# Nanobody variants against ribosomal protein eL31

The target was large ribosomal subunit protein eL31 from Candidatus Lokiarchaeota archaeon.

Target sequence: MDERIYTVPLRKVYWTGSKRKRANRAVKEVKQFVDRHMKPDFLLIEQEVNQKIWSRGIEKPPRKLRIRATKNAENLVRVYLAEG

Starting nanobody, numbered sequentially along the chain: QVQLQESGGGLVQAGGSLRLSCAASGSISNYGLLGWYRQAPGKEREFVAGIINGRYPLYADSVKGRFTISRDNAKNTVYLQMNSLKPEDTAVYYCAVARKGKRVFIDGPGGPGLYWGQGTQVTVSS

In silico complex, binder last:
Amino acid sequence: MDERIYTVPLRKVYWTGSKRKRANRAVKEVKQFVDRHMKPDFLLIEQEVNQKIWSRGIEKPPRKLRIRATKNAENLVRVYLAEG
Amino acid sequence: QVQLQESGGGLVQAGGSLRLSCAASGSISNYGLLGWYRQAPGKEREFVAGIINGRYPLYADSVKGRFTISRDNAKNTVYLQMNSLKPEDTAVYYCAVARKGKRVFIDGPGGPGLYWGQGTQVTVSS
């Protein structure tokens, strides 16, 4: 089991594109970030992460997000909120 | 192109059990994900259970301890045993597969690279 803590910058979802899709783009950015850094075969974003991104509505995702990502022997990466 | 057909859905009282089956038109041994998703009225499709690489079972928190995923490679069939059913388990249940060697996003409504069955209705009355 490999475990990493990341701070994912999400400010760029505010720079271009419709504000009506910011939370969607933020979720996509988290997925792309983990894909680049951990190269999973299988990626599971746990619901707590999605809930945090949407917690202030579709137009106001966090500017950054601290996550804990685990990788198992099957190359399954699971993504949780990090404490702190 | 694999074809998937779900069966075993129906109406059951809360606390009851159902066993869903998913018959595949070809071998299931070559898939990186064998899984079940569900969609309740007015909600997005969500992940329920899966088998990663034919050996690692994975469950959504909401069904853990109540549902069991299994498979029979000789019959090209995936099963979902659903025990202690609750009204909130009411949904259309979909079988899903993804080939080995393709990156798979499992969360939420699923992602690209998944092939879907037609669905079977499960209704749990109180």

All structures and binding effects here were model predictions, and experiments might show something different.

## 1. p.Tyr56Leu

The p.Tyr56Leu mutation was predicted to be about binding-neutral and was not kept. In the binder's CDR2, Tyr56 had rested against target Glu74 and Leu76. Leucine retained only the Glu74 contact, suggesting that the aromatic ring was dispensable.

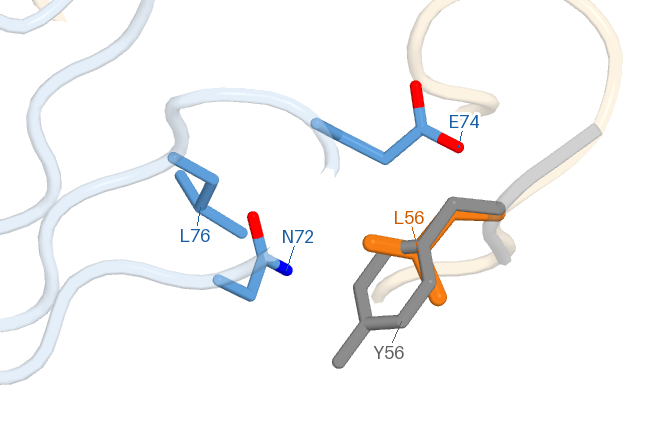
Close-up of p.Tyr56Leu near target Asn72, Glu74 and Leu76, with the old side chain gray, the new one orange and target residues blue. Each close-up shows one of several predicted models, with close polar atoms joined by dashes; the text counts only contacts that most of the models share.

## 2. p.Tyr56Asn

With p.Tyr56Asn present, the binder's modelled hold loosened, so tyrosine stayed. Asparagine hydrogen-bonded to target Glu74 but did not reach Leu76. Binder Arg55 also stopped packing against Glu74, while binder Phe105 picked up target Lys31. The new hydrogen bond may not have repaid the cost of taking a short polar group out of water.

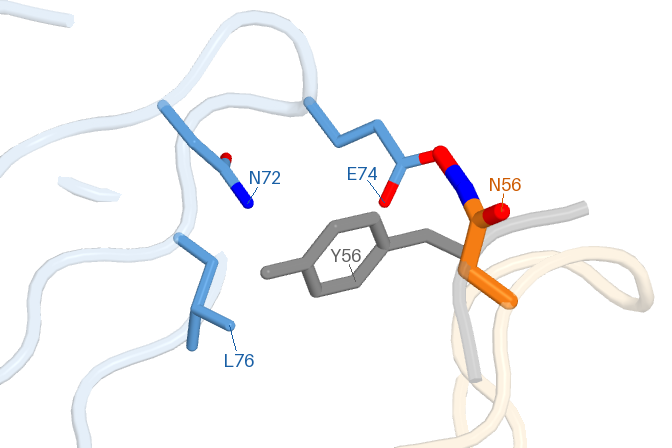
Close-up of p.Tyr56Asn with target Asn72, Glu74 and Leu76.

## 3. p.Gly32Ser

The predicted verdict on p.Gly32Ser was stabilizing for binding, and it became the running best. Glycine in CDR1 had only grazed target Phe42, whereas serine packed against it. Binder Ile52 also gained contact with target Leu76. A small side chain plausibly filled spare room beside the aromatic ring.

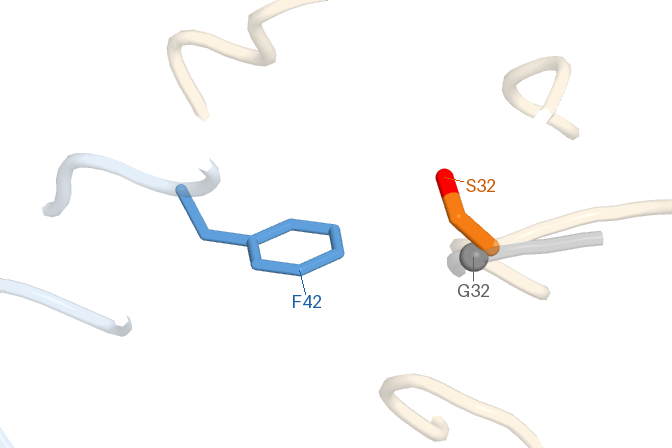
Close-up of p.Gly32Ser with target Phe42.

## 4. p.Ile52Leu

The binder with p.Ile52Leu was expected to bind about as avidly as the running best, which remained unchanged. Leucine preserved this CDR2 position's contacts with target Phe42 and Leu76 but dropped Glu74. Binder Leu58 lost target Leu44, while an unfavorable approach between binder Lys64 and target Arg78 disappeared. Either aliphatic isomer seemed to suit the hydrophobic patch.

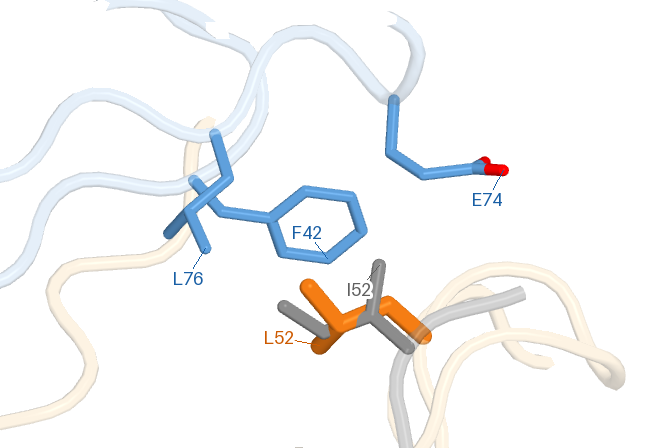
Close-up of p.Ile52Leu with target Phe42, Glu74 and Leu76.

## 5. p.Asp107Arg

The p.Asp107Arg mutation was a predicted loss for binding and was discarded. Asp107 in CDR3 had formed a salt bridge with target Lys31, packed against Ile45 and hydrogen-bonded to its backbone. Arginine kept the hydrogen bond and paired with target Glu46, but gave up the other two contacts. A short acid apparently fitted better here.

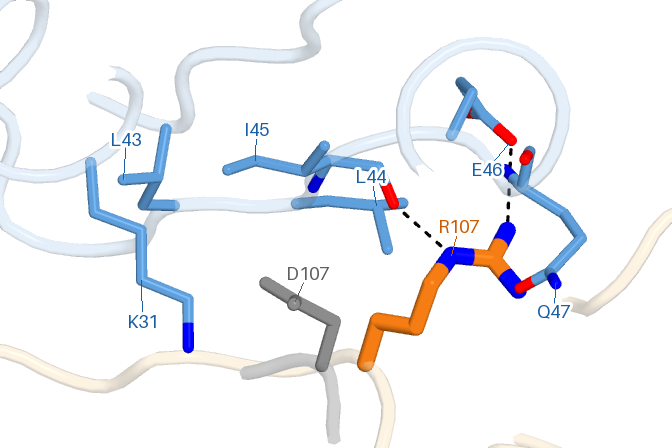
Close-up of p.Asp107Arg with target Lys31 and the stretch from Leu43 to Gln47.

## 6. p.Tyr56Gln/p.Val104Lys

With p.Tyr56Gln/p.Val104Lys, the computed hold stayed about level, and neither mutation was retained. Gln56 lay against target Glu74, as tyrosine had. In CDR3, Lys104 gained a salt bridge with target Asp35 and contact with Pro40, but lost valine's Phe42 packing and backbone bond to Asp41. The Leu43 backbone bond survived.

Binder Ser32 and Asn53 also left target Phe42, while binder Phe47 and Tyr59 reached target Leu44 and Arg78, respectively. Gains and losses may have cancelled, but the two mutations' effects could not be separated.

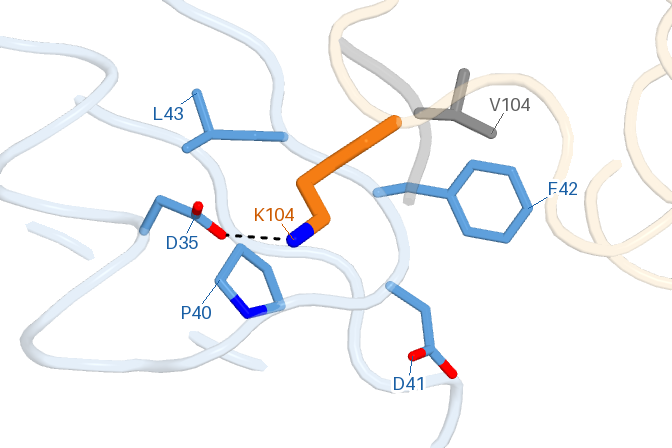
Close-up of p.Val104Lys with target Asp35, Pro40, Asp41, Phe42 and Leu43.

## 7. p.Leu58Gly

The predicted verdict on p.Leu58Gly was strongly destabilizing for binding, and it was rejected. Leu58 in CDR2 had sat against target Leu44 and Leu76. With glycine, the binder could not be placed reliably on the target, so no new contacts could be read. Removing the side chain probably stripped away an important hydrophobic anchor.

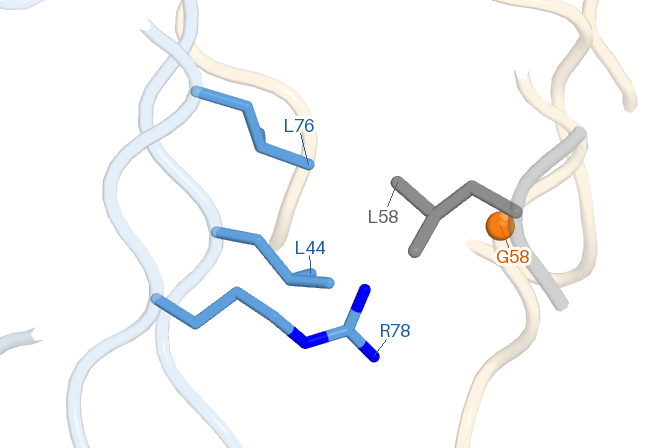
Close-up of p.Leu58Gly with target Leu44, Leu76 and Arg78.

## 8. p.Tyr56Asp

The binder with p.Tyr56Asp was expected to bind far less avidly than the running best and was set aside. Tyrosine had packed against target Glu74, but aspartate made no lasting contact, and binder Asn53 lost target Phe42. A short, negatively charged side chain was probably a poor neighbor for that glutamate.

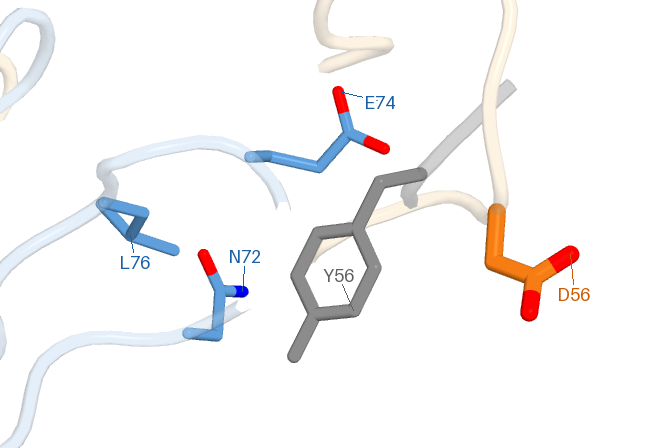
Close-up of p.Tyr56Asp with target Asn72, Glu74 and Leu76.

## 9. p.Leu33Phe/p.Ile106Pro

The p.Leu33Phe/p.Ile106Pro pair was a computed loss for binding and was dropped. CDR1 position 33 merely brushed target Phe42 with either residue. In CDR3, Ile106 had packed against target Phe42, Leu43 and Leu44 and made a backbone hydrogen bond with Leu43. Proline, which lacks a backbone NH, lost that bond and scarcely met Leu43. Binder Leu58 also left target Leu44. Proline was the likelier cause, although it was not tested alone.

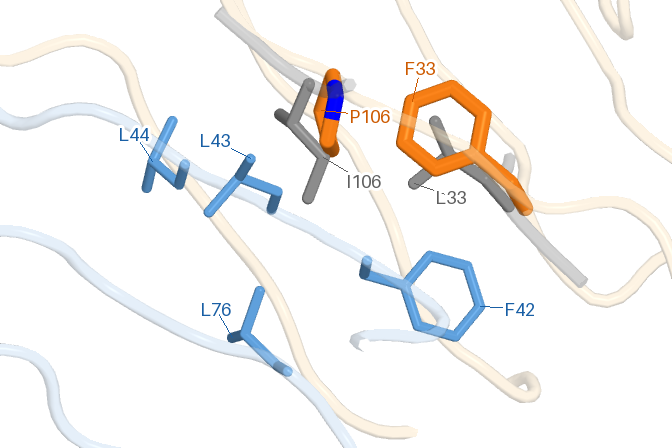
Close-up of p.Leu33Phe/p.Ile106Pro with target Phe42, Leu43, Leu44 and Leu76.

## 10. p.Leu33Met

With p.Leu33Met, the modelled hold was essentially unchanged, and leucine stayed. Both side chains only skimmed target Phe42, suggesting that this position contributed little directly.

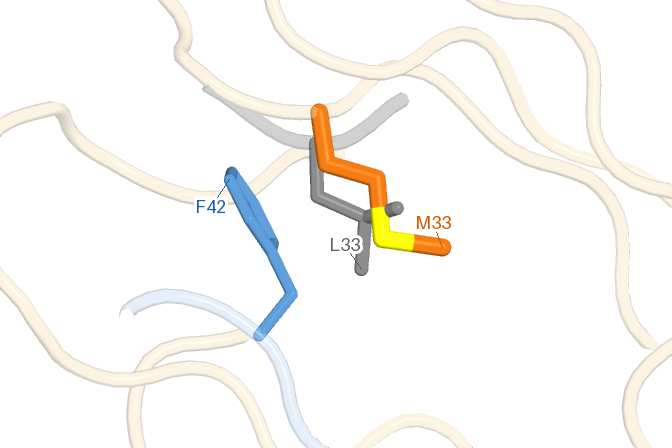
Close-up of p.Leu33Met with target Phe42.

## 11. p.Ile106Thr

The computed verdict on p.Ile106Thr was strongly destabilizing for binding, so it was not adopted. Threonine kept the backbone pairing with target Leu43, still touched Leu43 and Leu44, and added hydrogen bonds to their backbones. However, it lost Phe42, and binder Asp107 lost its bond to target Ile45. New contacts from binder Glu44, Phe47 and Tyr59 did not compensate. The site appeared to need isoleucine's hydrophobic bulk more than extra polar bonds.

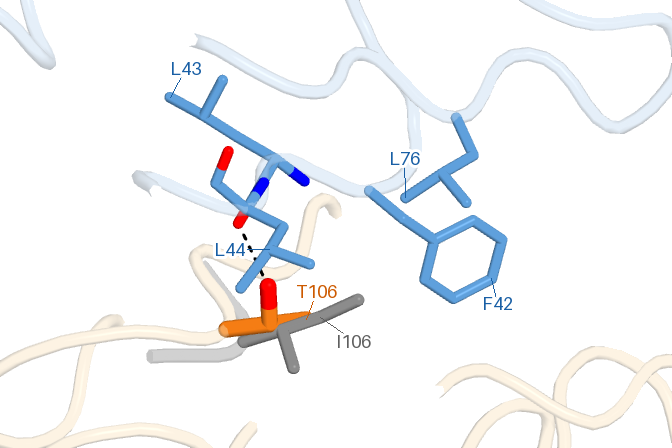
Close-up of p.Ile106Thr with target Phe42, Leu43, Leu44 and Leu76.

## 12. p.Ile52Phe

The binder with p.Ile52Phe was predicted to bind less avidly than the running best, which stood. Like leucine, phenylalanine kept target Phe42 and Leu76 and lost Glu74. This time binder Leu58, Ile106 and Asp107 all shed contacts, with target Leu44, Phe42 and Ile45, respectively. The larger ring may have pushed CDR3 out of position.

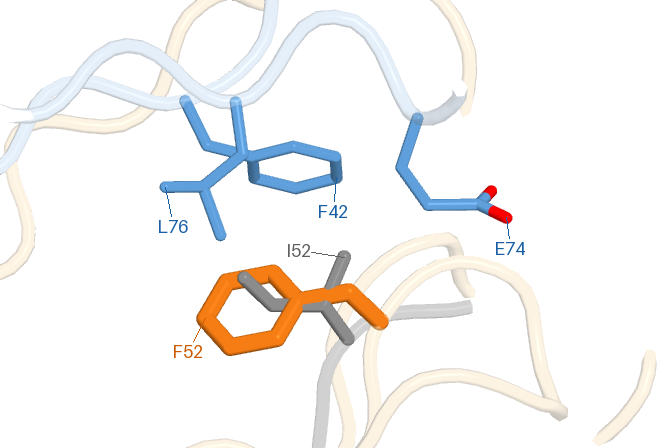
Close-up of p.Ile52Phe with target Phe42, Glu74 and Leu76.

## 13. p.Ile52Leu/p.Gly108Asp

The p.Ile52Leu/p.Gly108Asp pair was a predicted gain for binding, and both mutations entered the running best. Leu52 again held target Phe42 and Leu76 without Glu74. Gly108 in CDR3 had made no consistent contact, whereas aspartate formed a salt bridge with target Lys31, although binder Asp107 lost its bond to the target's Ile45 backbone. Because p.Ile52Leu alone had been about neutral on the same background, the new acid probably supplied the gain.

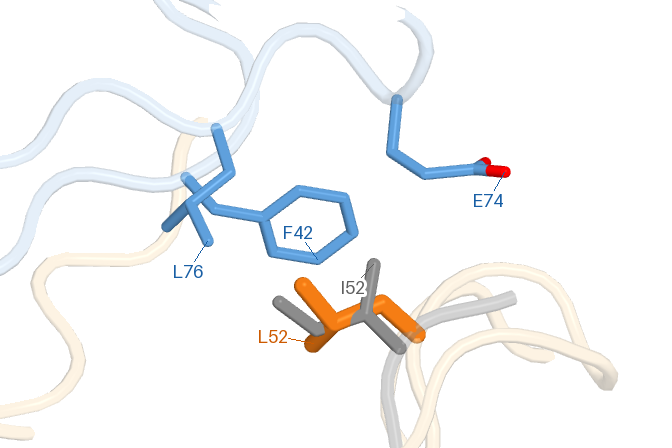
Close-up of p.Ile52Leu with target Phe42, Glu74 and Leu76.

## 14. p.Tyr56Glu

With p.Tyr56Glu, the predicted hold weakened, and tyrosine was again retained. Glutamate preserved the packing against target Glu74 and added a hydrogen bond to Asn72, but brought two negative charges together. Repulsion likely outweighed the new bond, consistent with the aspartate variant.

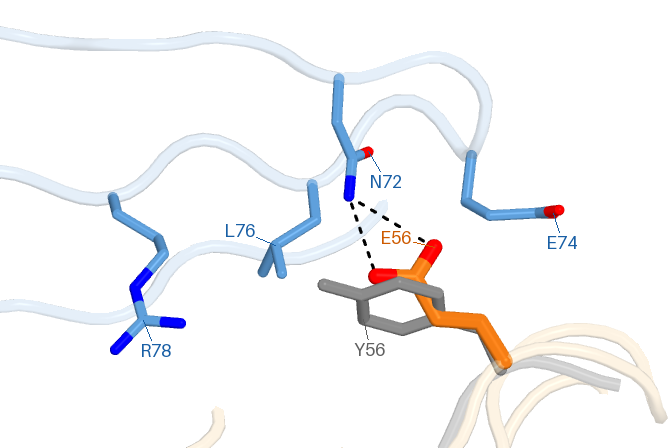
Close-up of p.Tyr56Glu with target Asn72, Glu74, Leu76 and Arg78.

## 15. p.Val104Leu

The modelled verdict on p.Val104Leu was destabilizing for binding, so valine stayed. Leucine made the same backbone bonds with target Asp41 and Leu43 and still packed against Phe42, so local contacts did not explain the result. Further along CDR3, Phe105 gained target Asp35 and Asp107 regained its bond to target Ile45, but Asp108 lost its salt bridge with target Lys31. That loss may have mattered most.

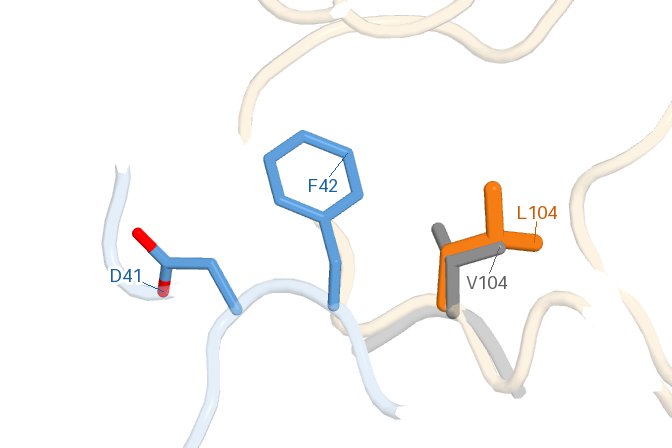
Close-up of p.Val104Leu with target Asp41 and Phe42.

## 16. p.Asp107Leu

The binder with p.Asp107Leu was expected to bind less avidly than the running best and was not pursued. Asp107's contact in this background was packing against target Ile45. Leucine lay against target Leu44 instead, and binder Ile106 lost that residue. As with arginine, replacing the short acid may have upset the loop's fit near target Lys31.

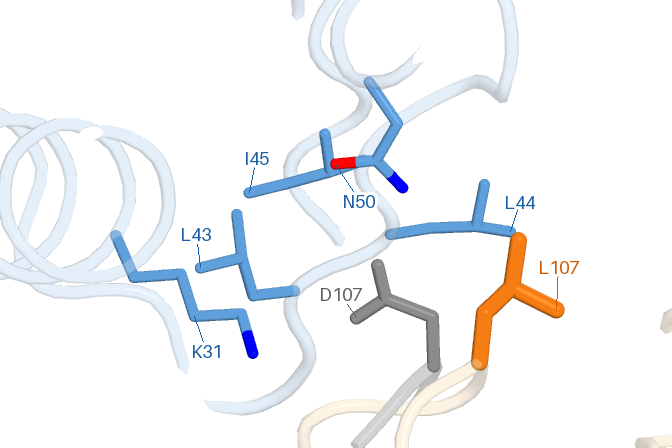
Close-up of p.Asp107Leu with target Lys31, Leu43, Leu44, Ile45 and Asn50.

## 17. p.Phe105Asp

The p.Phe105Asp mutation was a computed gain for binding and was carried forward. This CDR3 position exchanged packing against target Leu43 for a salt bridge with target Lys31. Binder Arg103 gained contacts with target Pro40 and Leu43, and binder Asp107 recovered its bond to the target's Ile45 backbone. The smaller acid probably complemented the lysine while leaving room for Arg103.

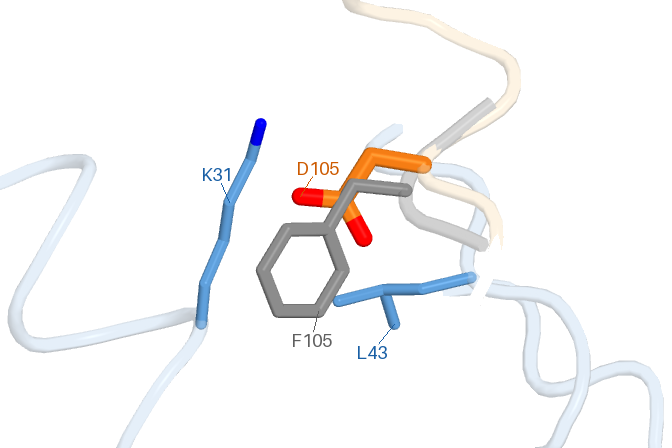
Close-up of p.Phe105Asp with target Lys31 and Leu43.

## The final design and what the target favored

The best design overall carried p.Gly32Ser/p.Ile52Leu/p.Phe105Asp/p.Gly108Asp. It was predicted to bind far better than the starting nanobody, with a confidently modelled interface.

Final sequence: QVQLQESGGGLVQAGGSLRLSCAASGSISNYSLLGWYRQAPGKEREFVAGILNGRYPLYADSVKGRFTISRDNAKNTVYLQMNSLKPEDTAVYYCAVARKGKRVDIDDPGGPGLYWGQGTQVTVSS

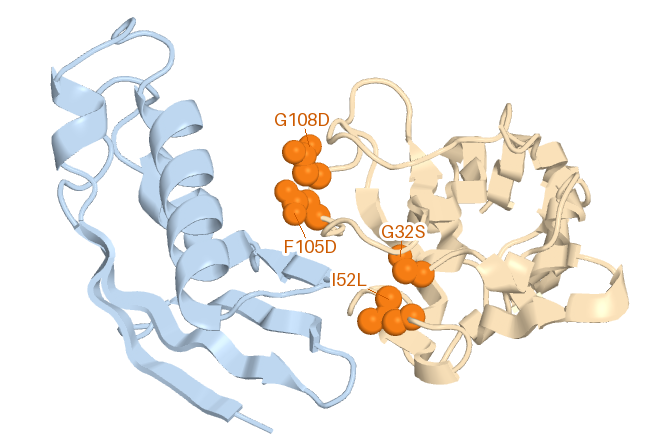
The final complex, with the target pale blue, the binder pale orange and side chains that differed from the start as orange spheres.

The predictions favored aliphatic side chains over the target's Phe42, Leu44 and Leu76 patch: leucine or isoleucine at binder position 52, leucine at 58 and isoleucine at 106, with a small serine at 32. Binder Val104 and Ile106 paired through their backbones with target Asp41 and Leu43. Around this core, the model favored aspartates at binder positions 105, 107 and 108 facing target Lys31. Binder Arg103 and Arg55 paired with target Asp35 and Glu74, respectively, though neither was varied.

The predictions argued against removing the binder's Leu58 side chain, putting threonine or probably proline at 106, enlarging 52 to phenylalanine or 104 to leucine, and replacing Asp107 with arginine or leucine. Beside target Glu74, binder position 56 accepted tyrosine or leucine, while asparagine and both acids weakened predicted binding.